An arginine on one of the target's helices stood out at this site, held by two acidic side chains from the antibody's long third heavy-chain loop. Beside it ran a strip of hydrophobic residues, edged with charges. The target was a DUF732 domain-containing protein from Mycolicibacterium anyangense, and the binder was an antibody Fv.

Here is the target sequence: MAVGLMLGFRAAPAEAVEAWECDIMMPAADRIETALNMVSPNGTPFYVAGQLRNALSPLYGLTAPTSVDLRIRSVLVAADIDNSDPYRPASPEQLATDLATARQDLAAVRADCAP

And here is the starting design: VH: QVQLVQSGAEVKKPGSSVKVSCKASGGTFSKYPIGWVRQAPGQGLEWVGSVLPSFGATNYARKFQGRVTITADKSSNIAYMELTSLRFEDTAVYYCARGIRNIEDPELFFLLLSMGVWGQGTTVTVSS VL: QSALTQPPSASGSPGQSVTISCTGTYNDPIKIILFSWYQQHAGKVPKLMIFEDSNRPSGVPDRFSGSKSGNTASLTVSGLQAEDEADYYCSSGDFSLKAYVFGGGTKLTVL

A model of the two together, with the target as the first chain:
């Protein structure tokens, strides 16, 4: 990988994610994935947004870029599911885009924490 | 439908403090971040800081750190911005604005701060 | 760290399209950097035109569109009208600065 390595130009400070971070990130990723798998084009059960939000609290305080990406994208997916933005309700296209990106962010977390 | 109404214009001396209020009506206030943005005469928009009222979480632009305090009173639906040690360069219109996203992240809500509802602005003039 | 650079001015004739750019100068290590665009007429409060790179709030005409490629966001105003003459600001969050940032603004003139 040249300049602009897979985590941007270079992983800041060129450090791998620490083992203790992965001990937190991986169970959270599993719970997030479970919630994302309940998102359906035919209608998402209303409790899925809550489940997704509940899965995010262990990630608070973590600064690994992949965990931040996953956490914030998951906040957007939950908001899309709830249609909780009265200013502009999320479209099916917006939900699909955010969901696909969240799955990419999950994969990035898992790659950072792979043995 | 949501409206933000700010306190009136202020004339202040250098070294003093100002506290601008921002009252929200017509909707859920506490789930949305409230940002404070200023604009000096003839200049662009500058973010001062923000608060997420449900968590009492704040963040401030580095240049105001130590001089600004942003708070929210959930019981009254009023947010406040206090700026201390005023300088001539602090002369500006100060806007409050509400974010468009329901945010439940007290650390990183500034990444999602798209401000959809704006107050009318409060002119603060610092002169001797 | 990150700064948002906009051209200071742009212009077009009625009916034409104009694109205003907004470029970040630092690649943030996180990927979720979402751009917004605000319109401000002289003497008026800012108005949100685009959020999360390409989404239009209710009431914003579809001739306003936003896009992003790399670290550059673009606002395109098609079918330019006299009322589009205003200042336009881009903005985004910045993880490295732990801050929200505005570009310097672009004055759009309708000729």
């Amino acid at each position: 990988m040249a300049v602009g390595l897979m985590l941007g130009f270079r992983a800041a400070p060129a450090e791998a994610v620490e083992a203790w971070e992965c001990d937190i990130m991986m169970p959270a990723a599993d719970r997030i994935e479970t919630a994302l798998n309940m998102v359906s084009p035919n209608g998402t059960p209303f409790y899925v947004a809550g489940q997704l939000r509940n899965a995010l609290s262990p990630l608070y305080g973590l600064t690994a870029p992949t965990s931040v990406d996953l956490r914030i994208r998951s906040v957007l997916v939950a908001a899309d599911i709830d249609n909780s933005d009265p200013y502009r309700p999320a479209s099916p296209e917006q939900l699909a885009t955010d969901l696909a990106t969240a799955r990419q962010d999950l994969a990035a977390v898992r790659a950072d924490c792979a043995p | 439908q949501v409206q933000l109404v700010q306190s009136g214009a202020e004339v202040k001396k250098p070294g003093s403090s100002v506290k601008v209020s921002c009252k929200a009506s017509g909707g859920t206030f506490s789930k949305y971040p409230i940002g404070w943005v200023r604009q000096a005469p003839g200049q662009g928009l500058e973010w001062v800081g923000s608060v997420l009222p449900s968590f009492g979480a704040t963040n401030y632009a580095r240049k105001f750190q130590g001089r600004v305090t942003i708070t929210a009173d959930k019981s009254s639906n009023i947010a406040y911005m206090e700026l201390t040690s005023l300088r001539f360069e602090d002369t500006a219109v100060y806007y409050c604005a509400r974010g468009i996203r329901n945010i439940e992240d007290p650390e990183l809500f500034f990444l999602l701060l798209s401000m959809g509802v704006w107050g009318q602005g409060t002119t603060v003039t610092v002169s001797s | 760290q990150s700064a948002l650079t906009q051209p200071p001015s742009a212009s077009g004739s009625p009916g034409q399209s104009v694109t205003i750019s907004c470029t970040g100068t630092y690649n943030d290590p996180i990927k979720i950097i979402l751009f917004s665009w605000y319109q401000q007429h002289a003497g008026k409060v800012p108005k949100l035109m685009i959020f999360e790179d390409s989404n239009r709030p209710s009431g914003v005409p579809d001739r306003f569109s936003g896009s992003k490629s790399g670290n550059t966001a673009s606002l395109t105003v098609s079918g330019l009208q006299a009322e589009d003459e205003a200042d336009y600001y881009c903005s985004s969050g910045d993880f490295s600065l732990k801050a929200y940032v505005f570009g310097g603004g672009t004055k759009l003139t309708v000729l």

Every structure and outcome you will meet came from computation, with nothing measured at the bench. Binder residues carry H: or L: for the heavy or light chain, target residues carry no prefix, and numbering is sequential along each chain.

So, our arginine was Arg71, paired with H:Asp105 and H:Glu107. The hydrophobic strip included Val68, Ile72 and Leu76. Each mutant was made from the current lead, initially the starting design, and compared with it.

For the L:P57S mutant, predicted binding was on par with the current lead's. The proline, in the second light-chain loop, had rested against Tyr87, whereas serine made no lasting contact. That bit of packing was apparently dispensable, and the lead stayed as it was.

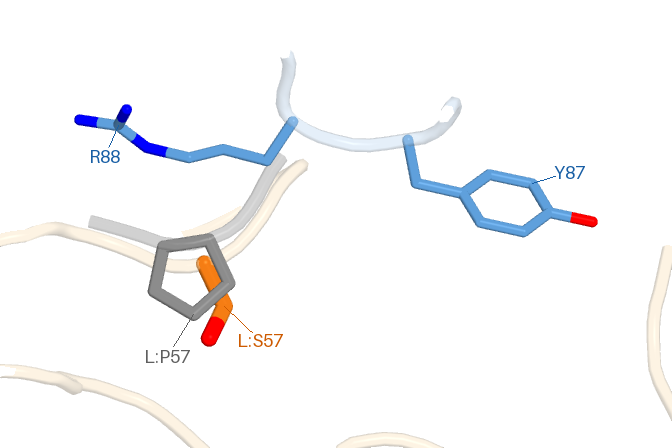
L:P57S is shown near Tyr87 and Arg88, with the old side chain gray, the new one orange and target residues blue. In every panel, a dashed line is a polar contact in that particular model; the description keeps to bonds found in a majority of the models.

The complex bearing L:L34I was likely tighter than the lead's. The leucine, in the first light-chain loop, had only grazed Arg73 and Leu76, and isoleucine had no persistent contact, so the explanation was probably indirect. Elsewhere, H:Asn102 gained a hydrogen bond to Asp82, L:Ser58 gained one to the Tyr87 backbone, and H:Ile103 settled against Val75, although the H:Glu104 backbone lost its bond to Tyr60. Branching nearer the backbone may have helped the neighbouring loops seat themselves. This mutant became the current lead.

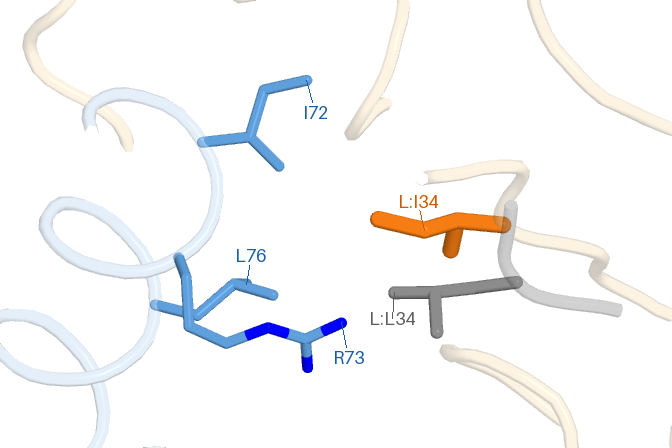
L:L34I is shown with Ile72, Arg73 and Leu76.

Following L:E52R, the binder was predicted to hold the target more weakly. This second-loop glutamate had hardly reached Leu76 and Gln94. Arginine lay against both and formed salt bridges with Asp80 and Asp98, which sounds attractive. But H:Val117 and L:Ser58 lost their contacts with Tyr87, and perhaps accommodating the long side chain cost more than the new charge pairs returned. The glutamate stayed.

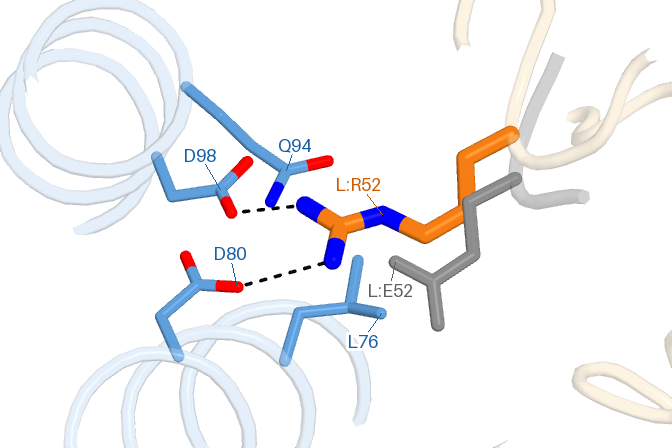
L:E52R is shown with Leu76, Asp80, Gln94 and Asp98.

With L:I32E, computed affinity rose. Isoleucine, in the first light-chain loop, had leaned on Asp69 and Ile72. Glutamate kept both contacts, bonded to Asp69 through its backbone, and reached a salt bridge with Arg73. It also came up against the target's Asp105, a like charge, but pairing with the arginine plausibly outweighed that repulsion. The current lead now carried L:L34I+L:I32E.

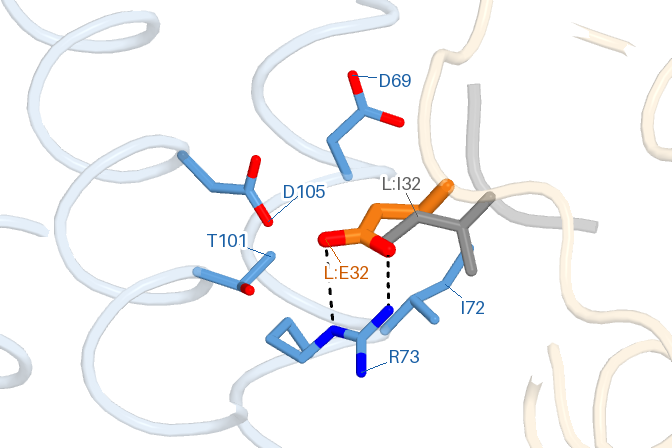
L:I32E is shown with Asp69, Ile72, Arg73, Thr101 and Asp105 of the target.

The prediction for L:I30G was impaired binding. Isoleucine, in that same loop, had covered Pro65 and Val68, while glycine merely brushed Pro65 and Asp69. The heavy chain gained some contacts, but H:Leu108 left Val68 and H:Arg101 lost its hydrogen bond to the Leu76 backbone. Uncovering a hydrophobic patch, and perhaps loosening the loop, seemed the likely cost. The lead stood.

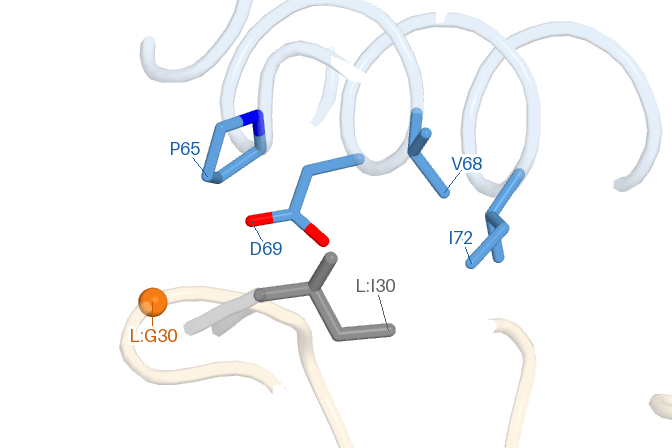
L:I30G is shown with Pro65, Val68, Asp69 and Ile72.

For L:I30V, we would have expected binding to match the lead's. Valine is one carbon shorter than isoleucine, yet it still sat on both Pro65 and Val68. A small branched hydrophobe appeared sufficient, though it offered no advantage, and isoleucine remained.

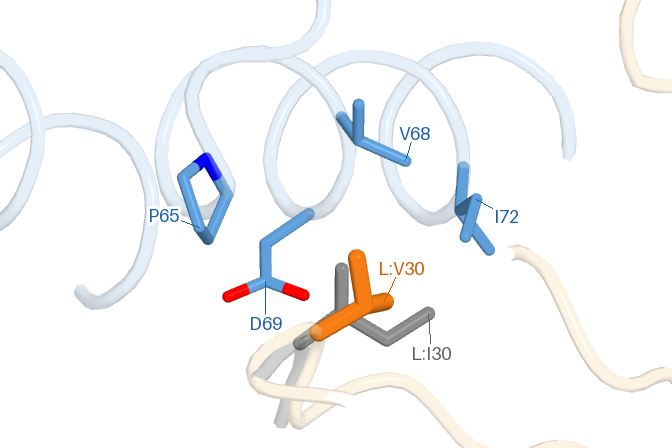
L:I30V is shown with Pro65, Val68, Asp69 and Ile72.

The L:S58T complex was likely no different in strength from the lead's. Serine, in the second light-chain loop, had skimmed Tyr87 and Arg88, and threonine skimmed only Tyr87. The extra methyl group seemed to find little to do at this edge, and it was not adopted.

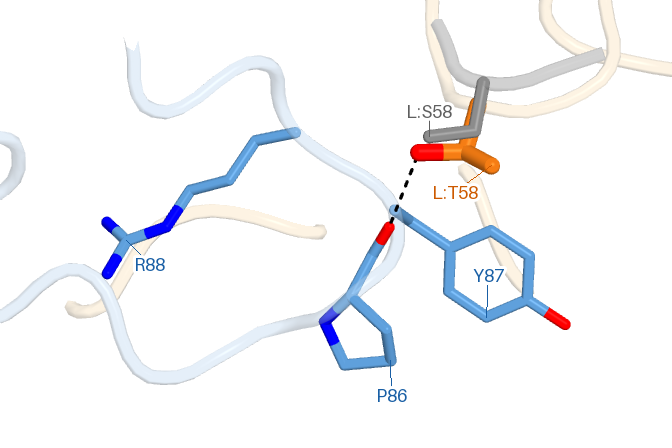
L:S58T is shown with Pro86, Tyr87 and Arg88.

After H:L108V, the modelled binder held on about as strongly as before. Leucine, in the long heavy-chain loop, had contacted Val68 and Arg71, and valine contacted Arg71 and Ile72. Trading one hydrophobic neighbour for another looked like an even exchange, so the lead was unchanged.

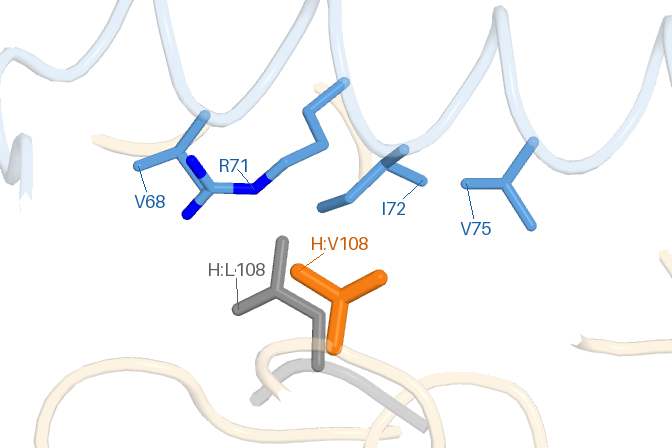
H:L108V is shown with Val68, Arg71, Ile72 and Val75.

With H:L108I, predicted affinity held steady. Isoleucine made the same switch from Val68 to Ile72 while staying against Arg71. This spot seemed to accept aliphatic side chains of several shapes, and leucine was retained.

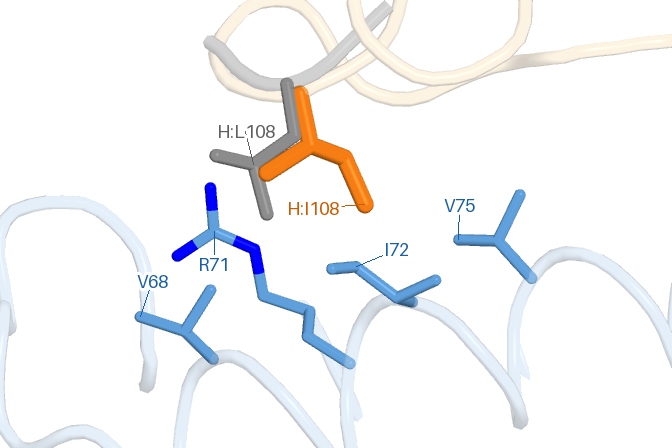
H:L108I is shown with Val68, Arg71, Ile72 and Val75.

The calculation for H:V117L gave essentially unaltered binding. Valine, near the end of the long loop, had only just reached Tyr87, and leucine lay properly against it. Closer packing on this tyrosine apparently bought little, and the replacement was left behind.

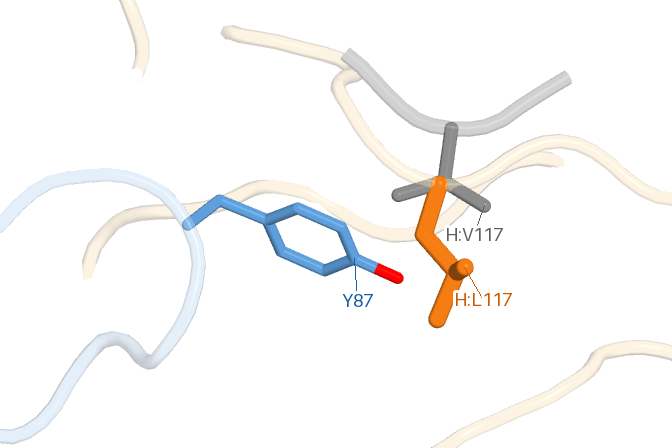
H:V117L is shown with Tyr87.

For L:I30E, expected binding was weaker than the lead's. Glutamate kept isoleucine's contact with Pro65 but not with Val68. Neighbouring L:Pro29 came off Pro65 and, as with glycine, H:Leu108 left Val68 and H:Arg101 lost the Leu76 backbone. A carboxylate was presumably poor cover for a nonpolar patch, especially near acidic Asp69. Isoleucine stayed.

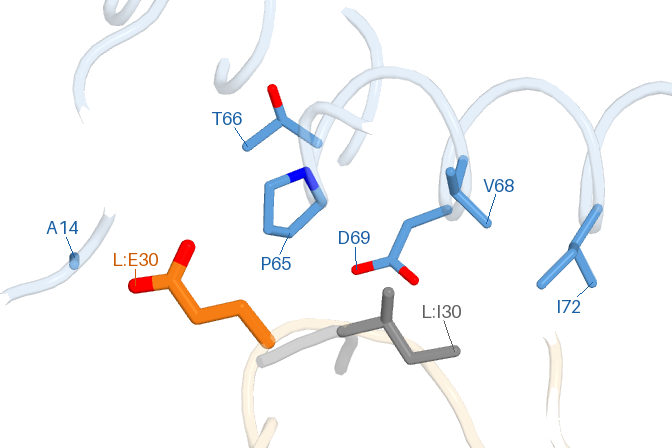
L:I30E is shown with Ala14, Pro65, Thr66, Val68, Asp69 and Ile72.

The complex carrying H:D105I was likely looser than the lead's. The aspartate had formed a salt bridge with Arg71, which isoleucine exchanged for packing on Arg71, Ile72 and Val75. Along the same loop, H:Arg101 lost Asp80 and the Leu76 backbone while finding Asp85, and H:Asn102 lost Asp82. The charge pair may therefore have positioned the loop as well as holding the arginine. The aspartate was kept.

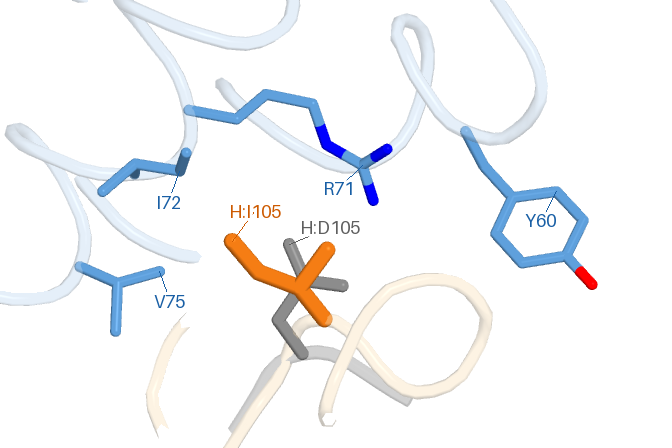
H:D105I is shown with Tyr60, Arg71, Ile72 and Val75.

Following L:I34Y, the binder was predicted to grip less firmly. In the current lead, this isoleucine lay just within reach of Ile72, Arg73 and Leu76. Tyrosine pressed on Arg73 and Leu76 and hydrogen-bonded to the arginine, while H:Arg101 swapped its bond to the Leu76 backbone for packing on that residue. The ring may have been too bulky for a position whose role seemed to be supporting its neighbours. The lead stood.

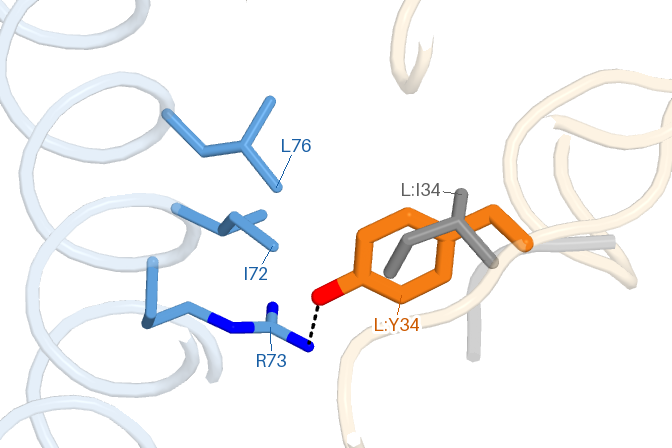
L:I34Y is shown with Ile72, Arg73 and Leu76.

With L:S58N, computed affinity stayed about level. Where serine had made glancing contact with Tyr87 and Arg88, asparagine lay against Tyr87 and formed a backbone-to-backbone hydrogen bond with it. Like threonine, it suggested that this edge was tolerant but had little to give, and serine remained.

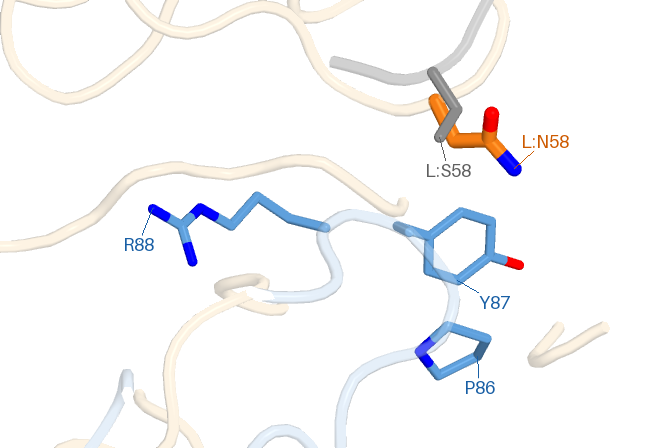
L:S58N is shown with Pro86, Tyr87 and Arg88.

The best design overall was thus L:L34I+L:I32E, with a confidently modelled interface and predicted binding far better than the starting design's.

Here is its sequence: VH: QVQLVQSGAEVKKPGSSVKVSCKASGGTFSKYPIGWVRQAPGQGLEWVGSVLPSFGATNYARKFQGRVTITADKSSNIAYMELTSLRFEDTAVYYCARGIRNIEDPELFFLLLSMGVWGQGTTVTVSS VL: QSALTQPPSASGSPGQSVTISCTGTYNDPIKEIIFSWYQQHAGKVPKLMIFEDSNRPSGVPDRFSGSKSGNTASLTVSGLQAEDEADYYCSSGDFSLKAYVFGGGTKLTVL

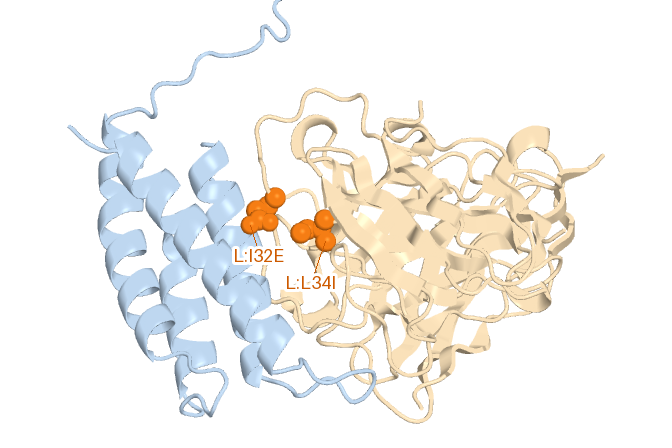
The whole final complex is shown with the target pale blue, the binder pale orange and the side chains that differ from the start as orange spheres.

So what did this target want? The predictions favored acidic partners for its two helical arginines: H:Asp105, alongside H:Glu107, for Arg71, and L:Glu32 for Arg73. They favored a branched hydrophobe at L:30 over Pro65 and Val68, and a compact isoleucine at L:34. Leucine, valine and isoleucine served about equally at H:108. H:Arg101 was never replaced, but its bond to the Leu76 backbone vanished in most of the mutants predicted to be weaker, so it looked worth preserving.

The replacements to avoid were glycine or glutamate at L:30, isoleucine at H:105, tyrosine at L:34 and arginine at L:52, while changes facing Tyr87 made little difference. Above all, the predictions rewarded side chains that suited their patch and left the surrounding contacts in good order, and extra contacts alone were no promise of a better design.